# Substitutions in a minibinder against a bacterial cold-shock domain

The target is a bacterial protein containing a cold-shock domain, a small β-barrel fold that commonly binds single-stranded nucleic acids.

Target sequence: MAEERILGVVKWFDNSKGFGFIQRPGEDDVFVHYRAIRGDGYRTLKDGQTVDFQIIEGPKGFSAEDVGVIDAPIAPPQLMEANYPN

The site lies mainly on its strands, which expose W12, F19, F21, F31 and H33. Around these sit the charged residues D14, K17, D28 and D29 and a loop containing P59 and K60.

The starting design was a helical minibinder of 91 residues: GPEEEREEEIEELVEEFLEEAKENPEEAIDLVESGLEILEKMKSAKTAINGVVNLMAASGASALNKAAELIDDKEELRKILERLLKILKEQ

Predicted starting complex, target first:
């Protein structure tokens, strides 16, 4: 099975309850559960993090799987500061 | 008709969830509160409902998950979750 990696930005993640949503430009937000976060023992996300993930499509809709943080949110939609958009 | 059958199936699943919840009411309360959090935070009804369904599936709450799958209206889902929360907190 091809492993298509999709980019998104964490919209919000409730660390105490272990779930949240990832936003994508022009697409519906995607549910993420802490168990889907790539496992090295750190299964939390922070609002604004850039992630890659696979989408699982079922009869219930979409959720994220194999979610990994790509880097601190430096360039794109992120925490601002170093770069300002036009 | 089909709408009455849907509503009856939802109520059967809700009662099944409540029976299962007796084994760990605190977990059931946390789950229902999490569903309400999604409905509060997500503006799109489609996204919010799908999020609740995915949350229920990830948590292993089979009966509630199946009930949520039968609901296409955000307000209907919210009312059911609010009712469940009230019942669970009174137990």

All structures and binding outcomes below were computed, and none was measured. Each trial altered the best binder so far, called the parent sequence, and was compared with it.

## Trial 1: S34P

Here S34P was predicted to lower binding sharply. The binder's S34, in helix 2, rested against the target's F19. Proline kept that contact and also reached the target's K17, but it lacks a backbone amide hydrogen and may have strained the helix. The substitution was dropped.

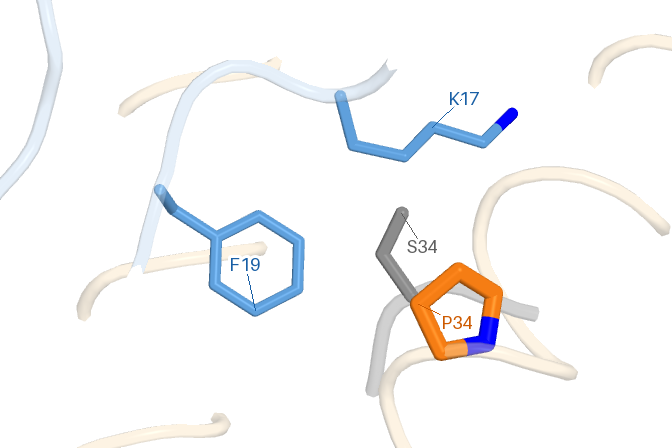
S34P near the target's K17 and F19, with the old side chain gray, the new one orange and target residues blue. These views use one predicted model apiece and draw its polar contacts as dashes; a bond that most other predictions lack is treated as absent in the text.

## Trial 2: E33L+K46L+N50Q+N54K

E33L+K46L+N50Q+N54K pushed predicted binding far downward, and the parent sequence stayed. The variant could not be placed reliably on the target. Leucine could not keep K46's salt bridge to the target's D28, while N50 and N54 of helix 3 had lain against the target's K60, G61 and F31. No single substitution could be blamed.

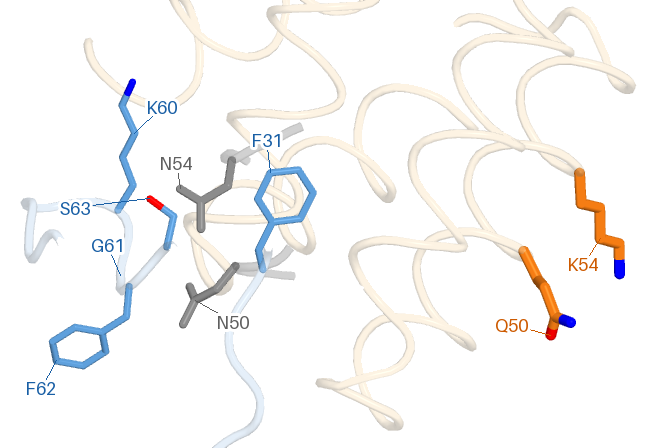
N50Q and N54K, laid onto the earlier pose, with the target's F31 and K60 to S63.

## Trial 3: E33L+N50L+A57L+A58G

In the model, E33L+N50L+A57L+A58G rendered the binder much less sticky toward the target and was discarded. Its docking was uncertain. Leucine removed N50's polar amide beside the target's K60 and G61, and glycine removed the methyl group that met the target's H33. Either could have contributed.

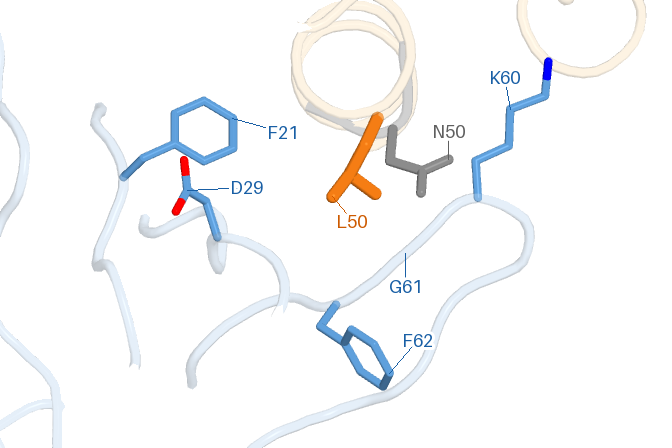
N50L with the target's F21, D29, K60, G61 and F62.

## Trial 4: I38V+K41Q+M42I+E69R

Here I38V+K41Q+M42I+E69R greatly lowered predicted binding, left no dependable complex and was set aside. The binder's I38 had covered the target's F19 and F21, K41 its W12, and M42 both W12 and F21. Shorter side chains may have left these rings poorly covered, and arginine put a positive charge near the target's K60.

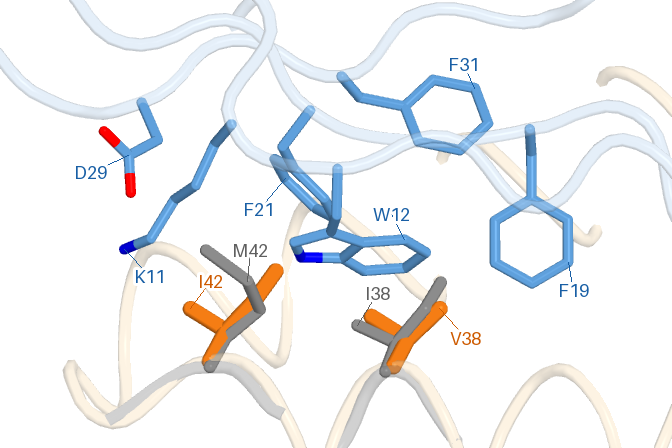
M42I and I38V, laid onto the earlier pose, with the target's W12, F19, F21 and F31.

## Trial 5: D30N

Basically, D30N left predicted binding where it was, so the parent sequence stood. Aspartate and asparagine alike only grazed the target's K17, suggesting that the charge at this helix 2 position contributed little.

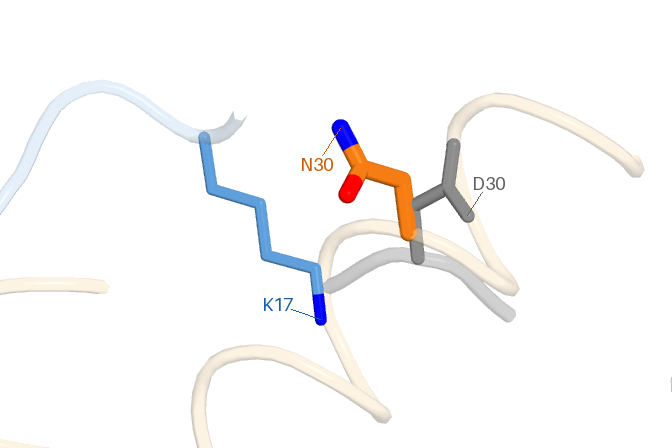
D30N beside the target's K17.

## Trial 6: E37L

E37L rendered the binder about as sticky as before in the prediction and was not kept. It removed a negative charge close to the target's D14. Leucine leaned on the target's K17, which also gained a salt bridge from the binder's D30 and a hydrogen bond from S34. These favorable-looking contacts brought no clear benefit.

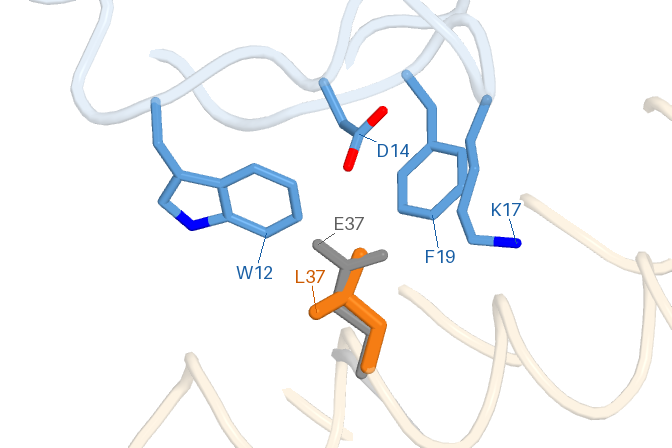
E37L with the target's W12, D14, K17 and F19.

## Trial 7: K41Y+T47M+N54S+L55W

Here K41Y+T47M+N54S+L55W cut predicted binding steeply and was rejected. No trustworthy binding mode emerged. All the replaced residues had touched the target's aromatics: K41 at W12, T47 at F21, N54 at F31, and L55 at F19 and F31. The larger replacements, tryptophan especially, may have crowded that surface.

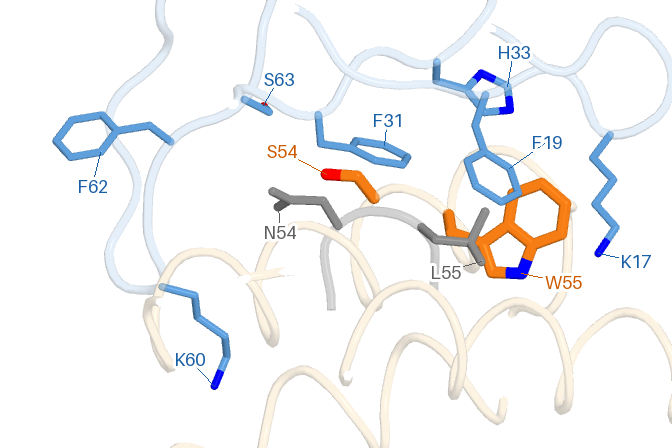
L55W and N54S with the target's F19, F31, H33 and nearby residues.

## Trial 8: N65E

N65E pushed predicted binding in neither direction and was not adopted. Neither side chain at this helix 4 position held a lasting contact with the target, so the new charge apparently had no partner.

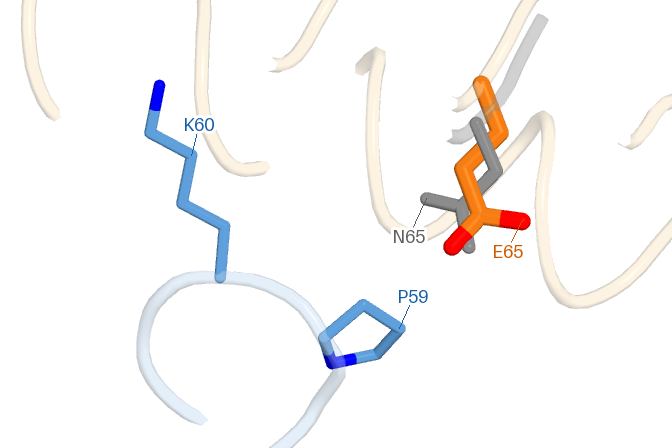
N65E with the target's P59 and K60.

## Trial 9: E33W

In the model, E33W rendered the binder less sticky toward the target, and glutamate was retained. Both side chains merely brushed the target's K17 from helix 2, so the contacts did not explain the loss.

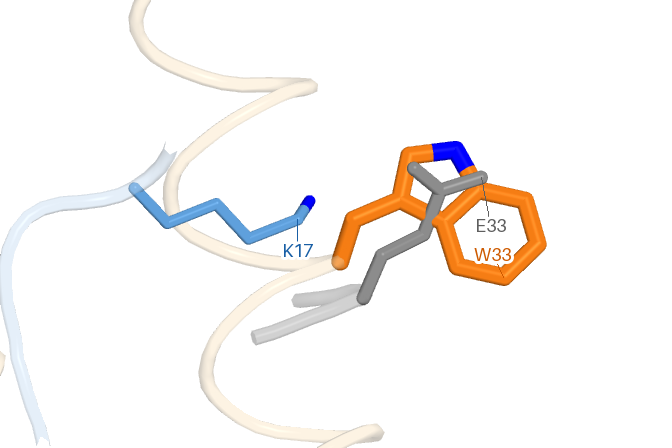
E33W beside the target's K17.

## Trial 10: S34T+I38T+T47R+A58R

Here S34T+I38T+T47R+A58R lowered predicted binding heavily and went no further. The model found no convincing placement. Threonine made position 38 smaller and more polar over the target's F19 and F21, while long, charged arginines replaced compact residues facing its F21 and H33. Both kinds of change plausibly disturbed the packing.

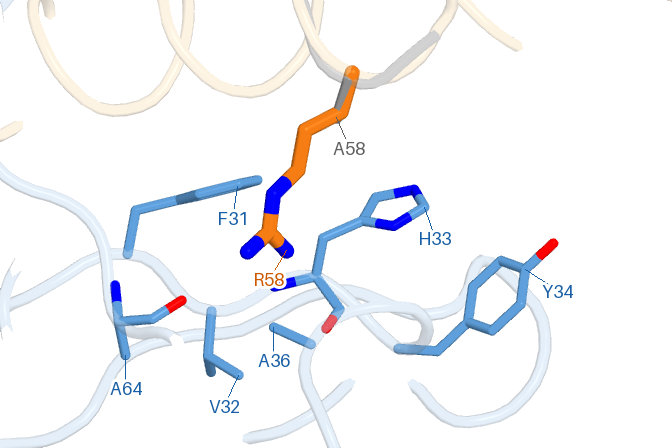
A58R, laid onto the earlier pose, with the target's F31 to Y34, A36 and A64.

## Trial 11: D30E+L55M+A57V+A58F

Basically, D30E+L55M+A57V+A58F pushed predicted binding downward, leaving the parent sequence in place. V57 newly reached the target's K60, and F58 touched its F31 as well as H33. However, M55 kept only F31, losing leucine's contact with the target's F19. That loss or the bulk at 58 may have outweighed the gains.

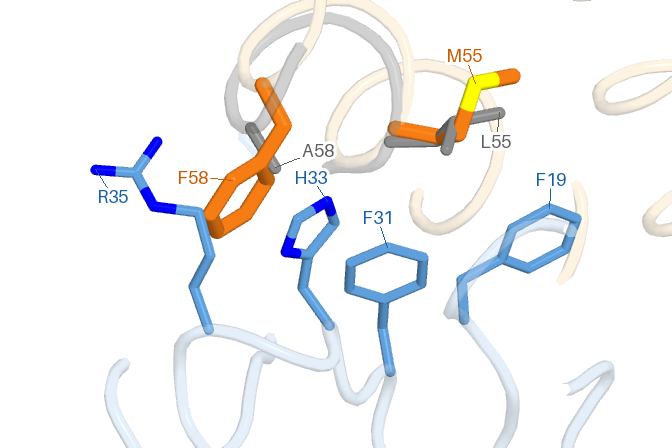
A58F and L55M with the target's F19, F31, H33 and R35.

## Trial 12: E69I

E69I rendered the binder stickier in the prediction and entered the parent sequence. Glutamate, in helix 4, had hardly reached the target's K60. Isoleucine settled against the target's P59, and its backbone hydrogen-bonded to K60. Elsewhere, the binder's D30 gained a salt bridge to the target's K17. A nonpolar side chain suits a proline ring, and this pairing probably helped seat the backbone against the loop.

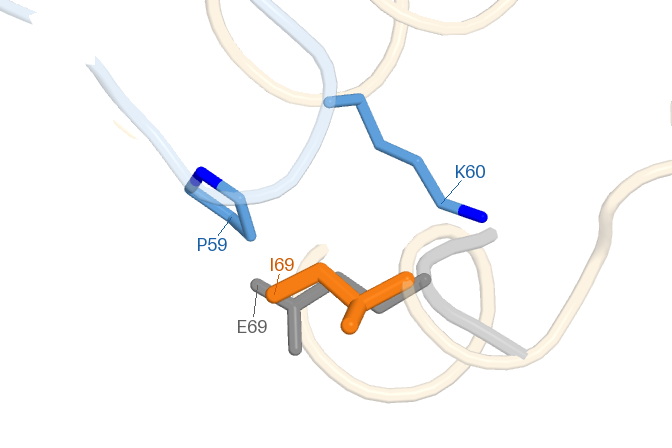
E69I with the target's P59 and K60.

## Trial 13: S34T+M42W+K46N+N50L

Here S34T+M42W+K46N+N50L lowered predicted binding severely, gave no credible docking and was dropped. In the new parent sequence, N50 hydrogen-bonded to the backbone of the target's G61 and F62, which a leucine side chain cannot do. The variant also gave up the charge paired with the target's D28 and put a rigid ring where flexible M42 had met its W12 and F21.

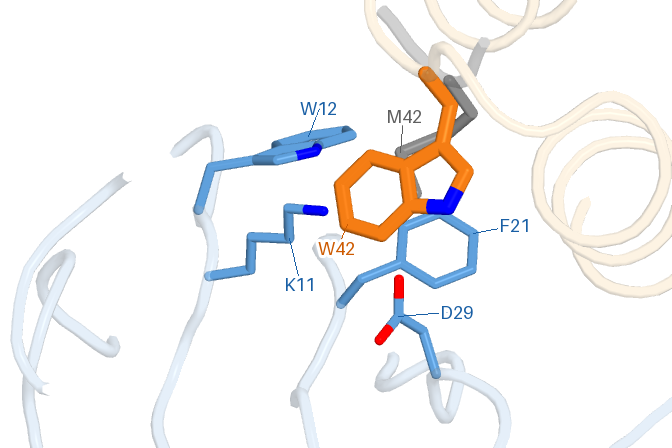
M42W with the target's K11, W12, F21 and D29.

## Trial 14: N50Q

N50Q pushed predicted binding downward, so asparagine stayed. Glutamine kept the hydrogen bond to the target's F62 backbone but lost the one to G61. It did add packing against F62, to which the binder's N54 also gained a hydrogen bond. Even so, asparagine's shorter reach seemed to fit this stretch of backbone better.

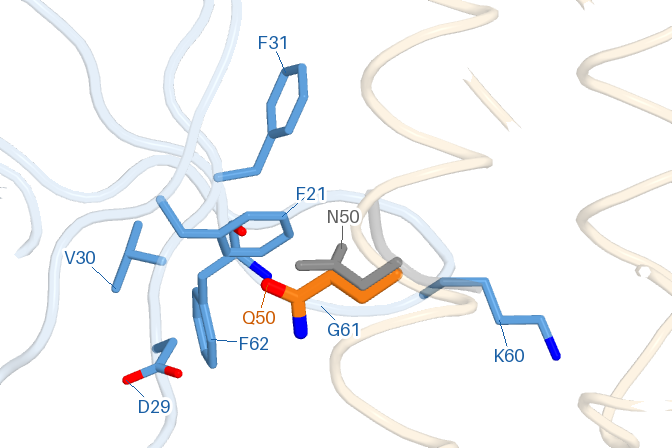
N50Q with the target's K60, G61, F62 and neighboring residues.

## Trial 15: S34G+E40R+T47V+S62K

In the model, S34G+E40R+T47V+S62K rendered the binder stickier toward the target, and the whole set joined the parent sequence. Valine, shaped like threonine but without the hydroxyl, kept the contact with the target's F21 and added one with D28. G34 only skimmed the target's F19 and K17, and binder positions 40 and 62 made no persistent contact before or after. A less polar neighbor for F21 is a plausible explanation, but T47V was never tested alone.

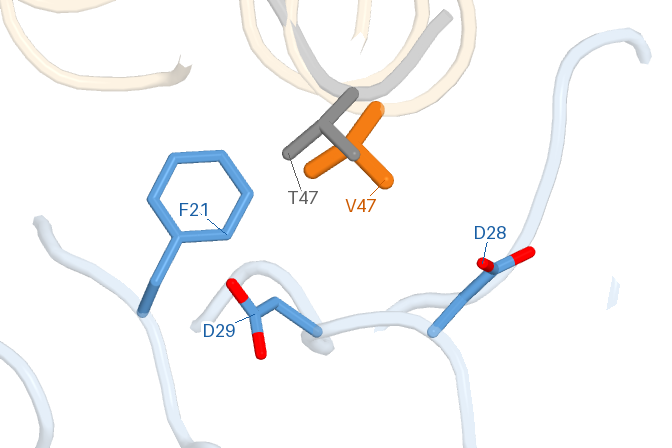
T47V with the target's F21, D28 and D29.

## Trial 16: M42Y+N50T+N54S+A58N

Here M42Y+N50T+N54S+A58N was predicted to lower binding greatly and was discarded. Y42 formed hydrogen bonds to the target's W12 and D29 but lost methionine's contact with K11. T50 bonded to the target's K60 backbone instead of G61 and F62. S54 still met the target's F31, the N58 backbone bonded to its R35, and the binder's E37 lost its packing against D14. The new hydrogen bonds apparently did not make up for the disturbed fit.

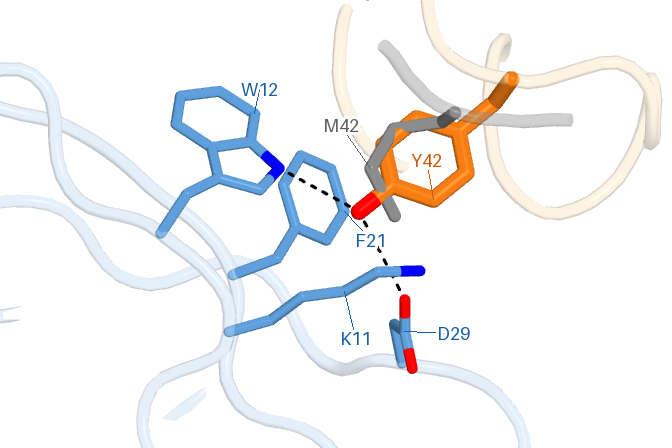
M42Y with the target's K11, W12, F21 and D29.

## Trial 17: E37Q

Basically, E37Q moved predicted binding nowhere and was not carried forward. Glutamine replaced the like-charge pairing with the target's D14 by a hydrogen bond, and the binder's E33 gained a salt bridge to the target's K17. As with E37L, the result suggested that the repulsion had cost little.

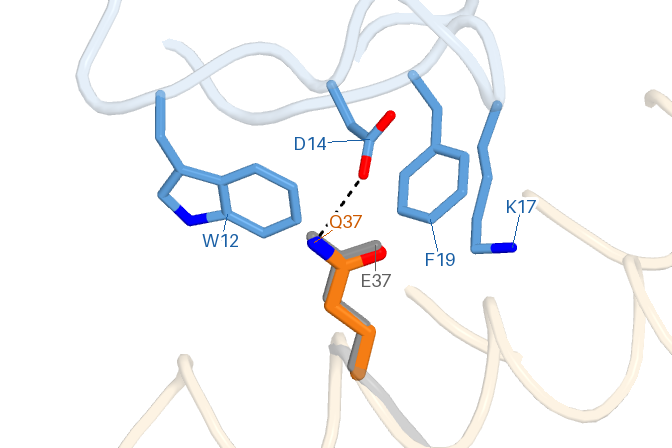
E37Q with the target's W12, D14, K17 and F19.

## Trial 18: G34K+E37K+K46Q+A58D

G34K+E37K+K46Q+A58D rendered the binder far less sticky in the prediction, and the parent sequence held. The complex was too uncertain to interpret. K37 might have complemented the target's D14, but Q46 forfeited the salt bridge to its D28, and charged side chains replaced very small ones beside its F19 and H33.

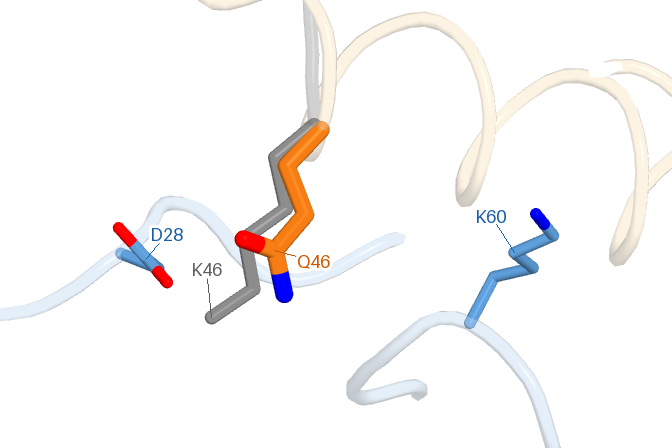
K46Q, laid onto the earlier pose, with the target's D28 and K60.

## Trial 19: D30Y

Here D30Y kept predicted binding roughly steady and was not retained. Tyrosine exchanged the salt bridge with the target's K17 for packing against that lysine and a hydrogen bond to the target's S16 backbone, apparently an even trade.

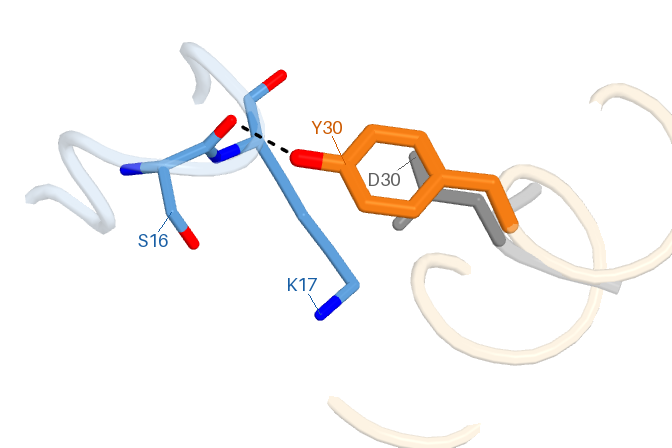
D30Y with the target's S16 and K17.

## The resulting binder and what the target wants

The best design came from trial 15 and carried S34G+E40R+T47V+S62K+E69I. Its predicted binding was far better than the starting design's, with a confidently modelled interface.

Final sequence: GPEEEREEEIEELVEEFLEEAKENPEEAIDLVEGGLEILRKMKSAKVAINGVVNLMAASGAKALNKAAILIDDKEELRKILERLLKILKEQ

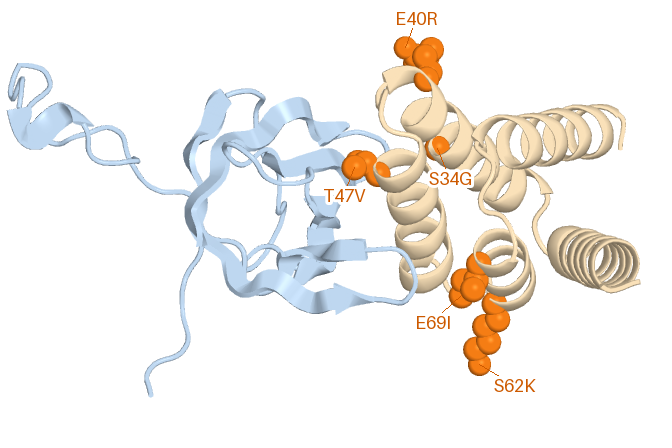
The final complex, with the target pale blue, the binder pale orange and side chains that differ from the start as orange spheres.

The predictions favored covering the target's aromatic face with moderately sized nonpolar side chains: I38 over F19 and F21, M42 against W12 and F21, V47 on F21, and L55 on F19 and F31. The binder's K41, N54 and small A58 completed the cover at the target's W12, F31 and H33, while K46 paired with its D28. These positions changed only in combinations, so their individual requirements remain inferences.

Single substitutions gave firmer evidence at the target's P59 to F62 segment. The predictions favored nonpolar isoleucine at binder position 69, against P59, and asparagine at 50, bonded to the G61 and F62 backbone. In the final model, the binder's I49, V53, I71 and D72 also gathered around the target's K60.

Binder positions 30, 37 and 65 tolerated the single substitutions tried, without predicted gain. The predictions argued against proline at 34, tryptophan at 33, glutamine at 50, and combinations that put bulky or charged residues onto the aromatic face or removed the lysine at 46.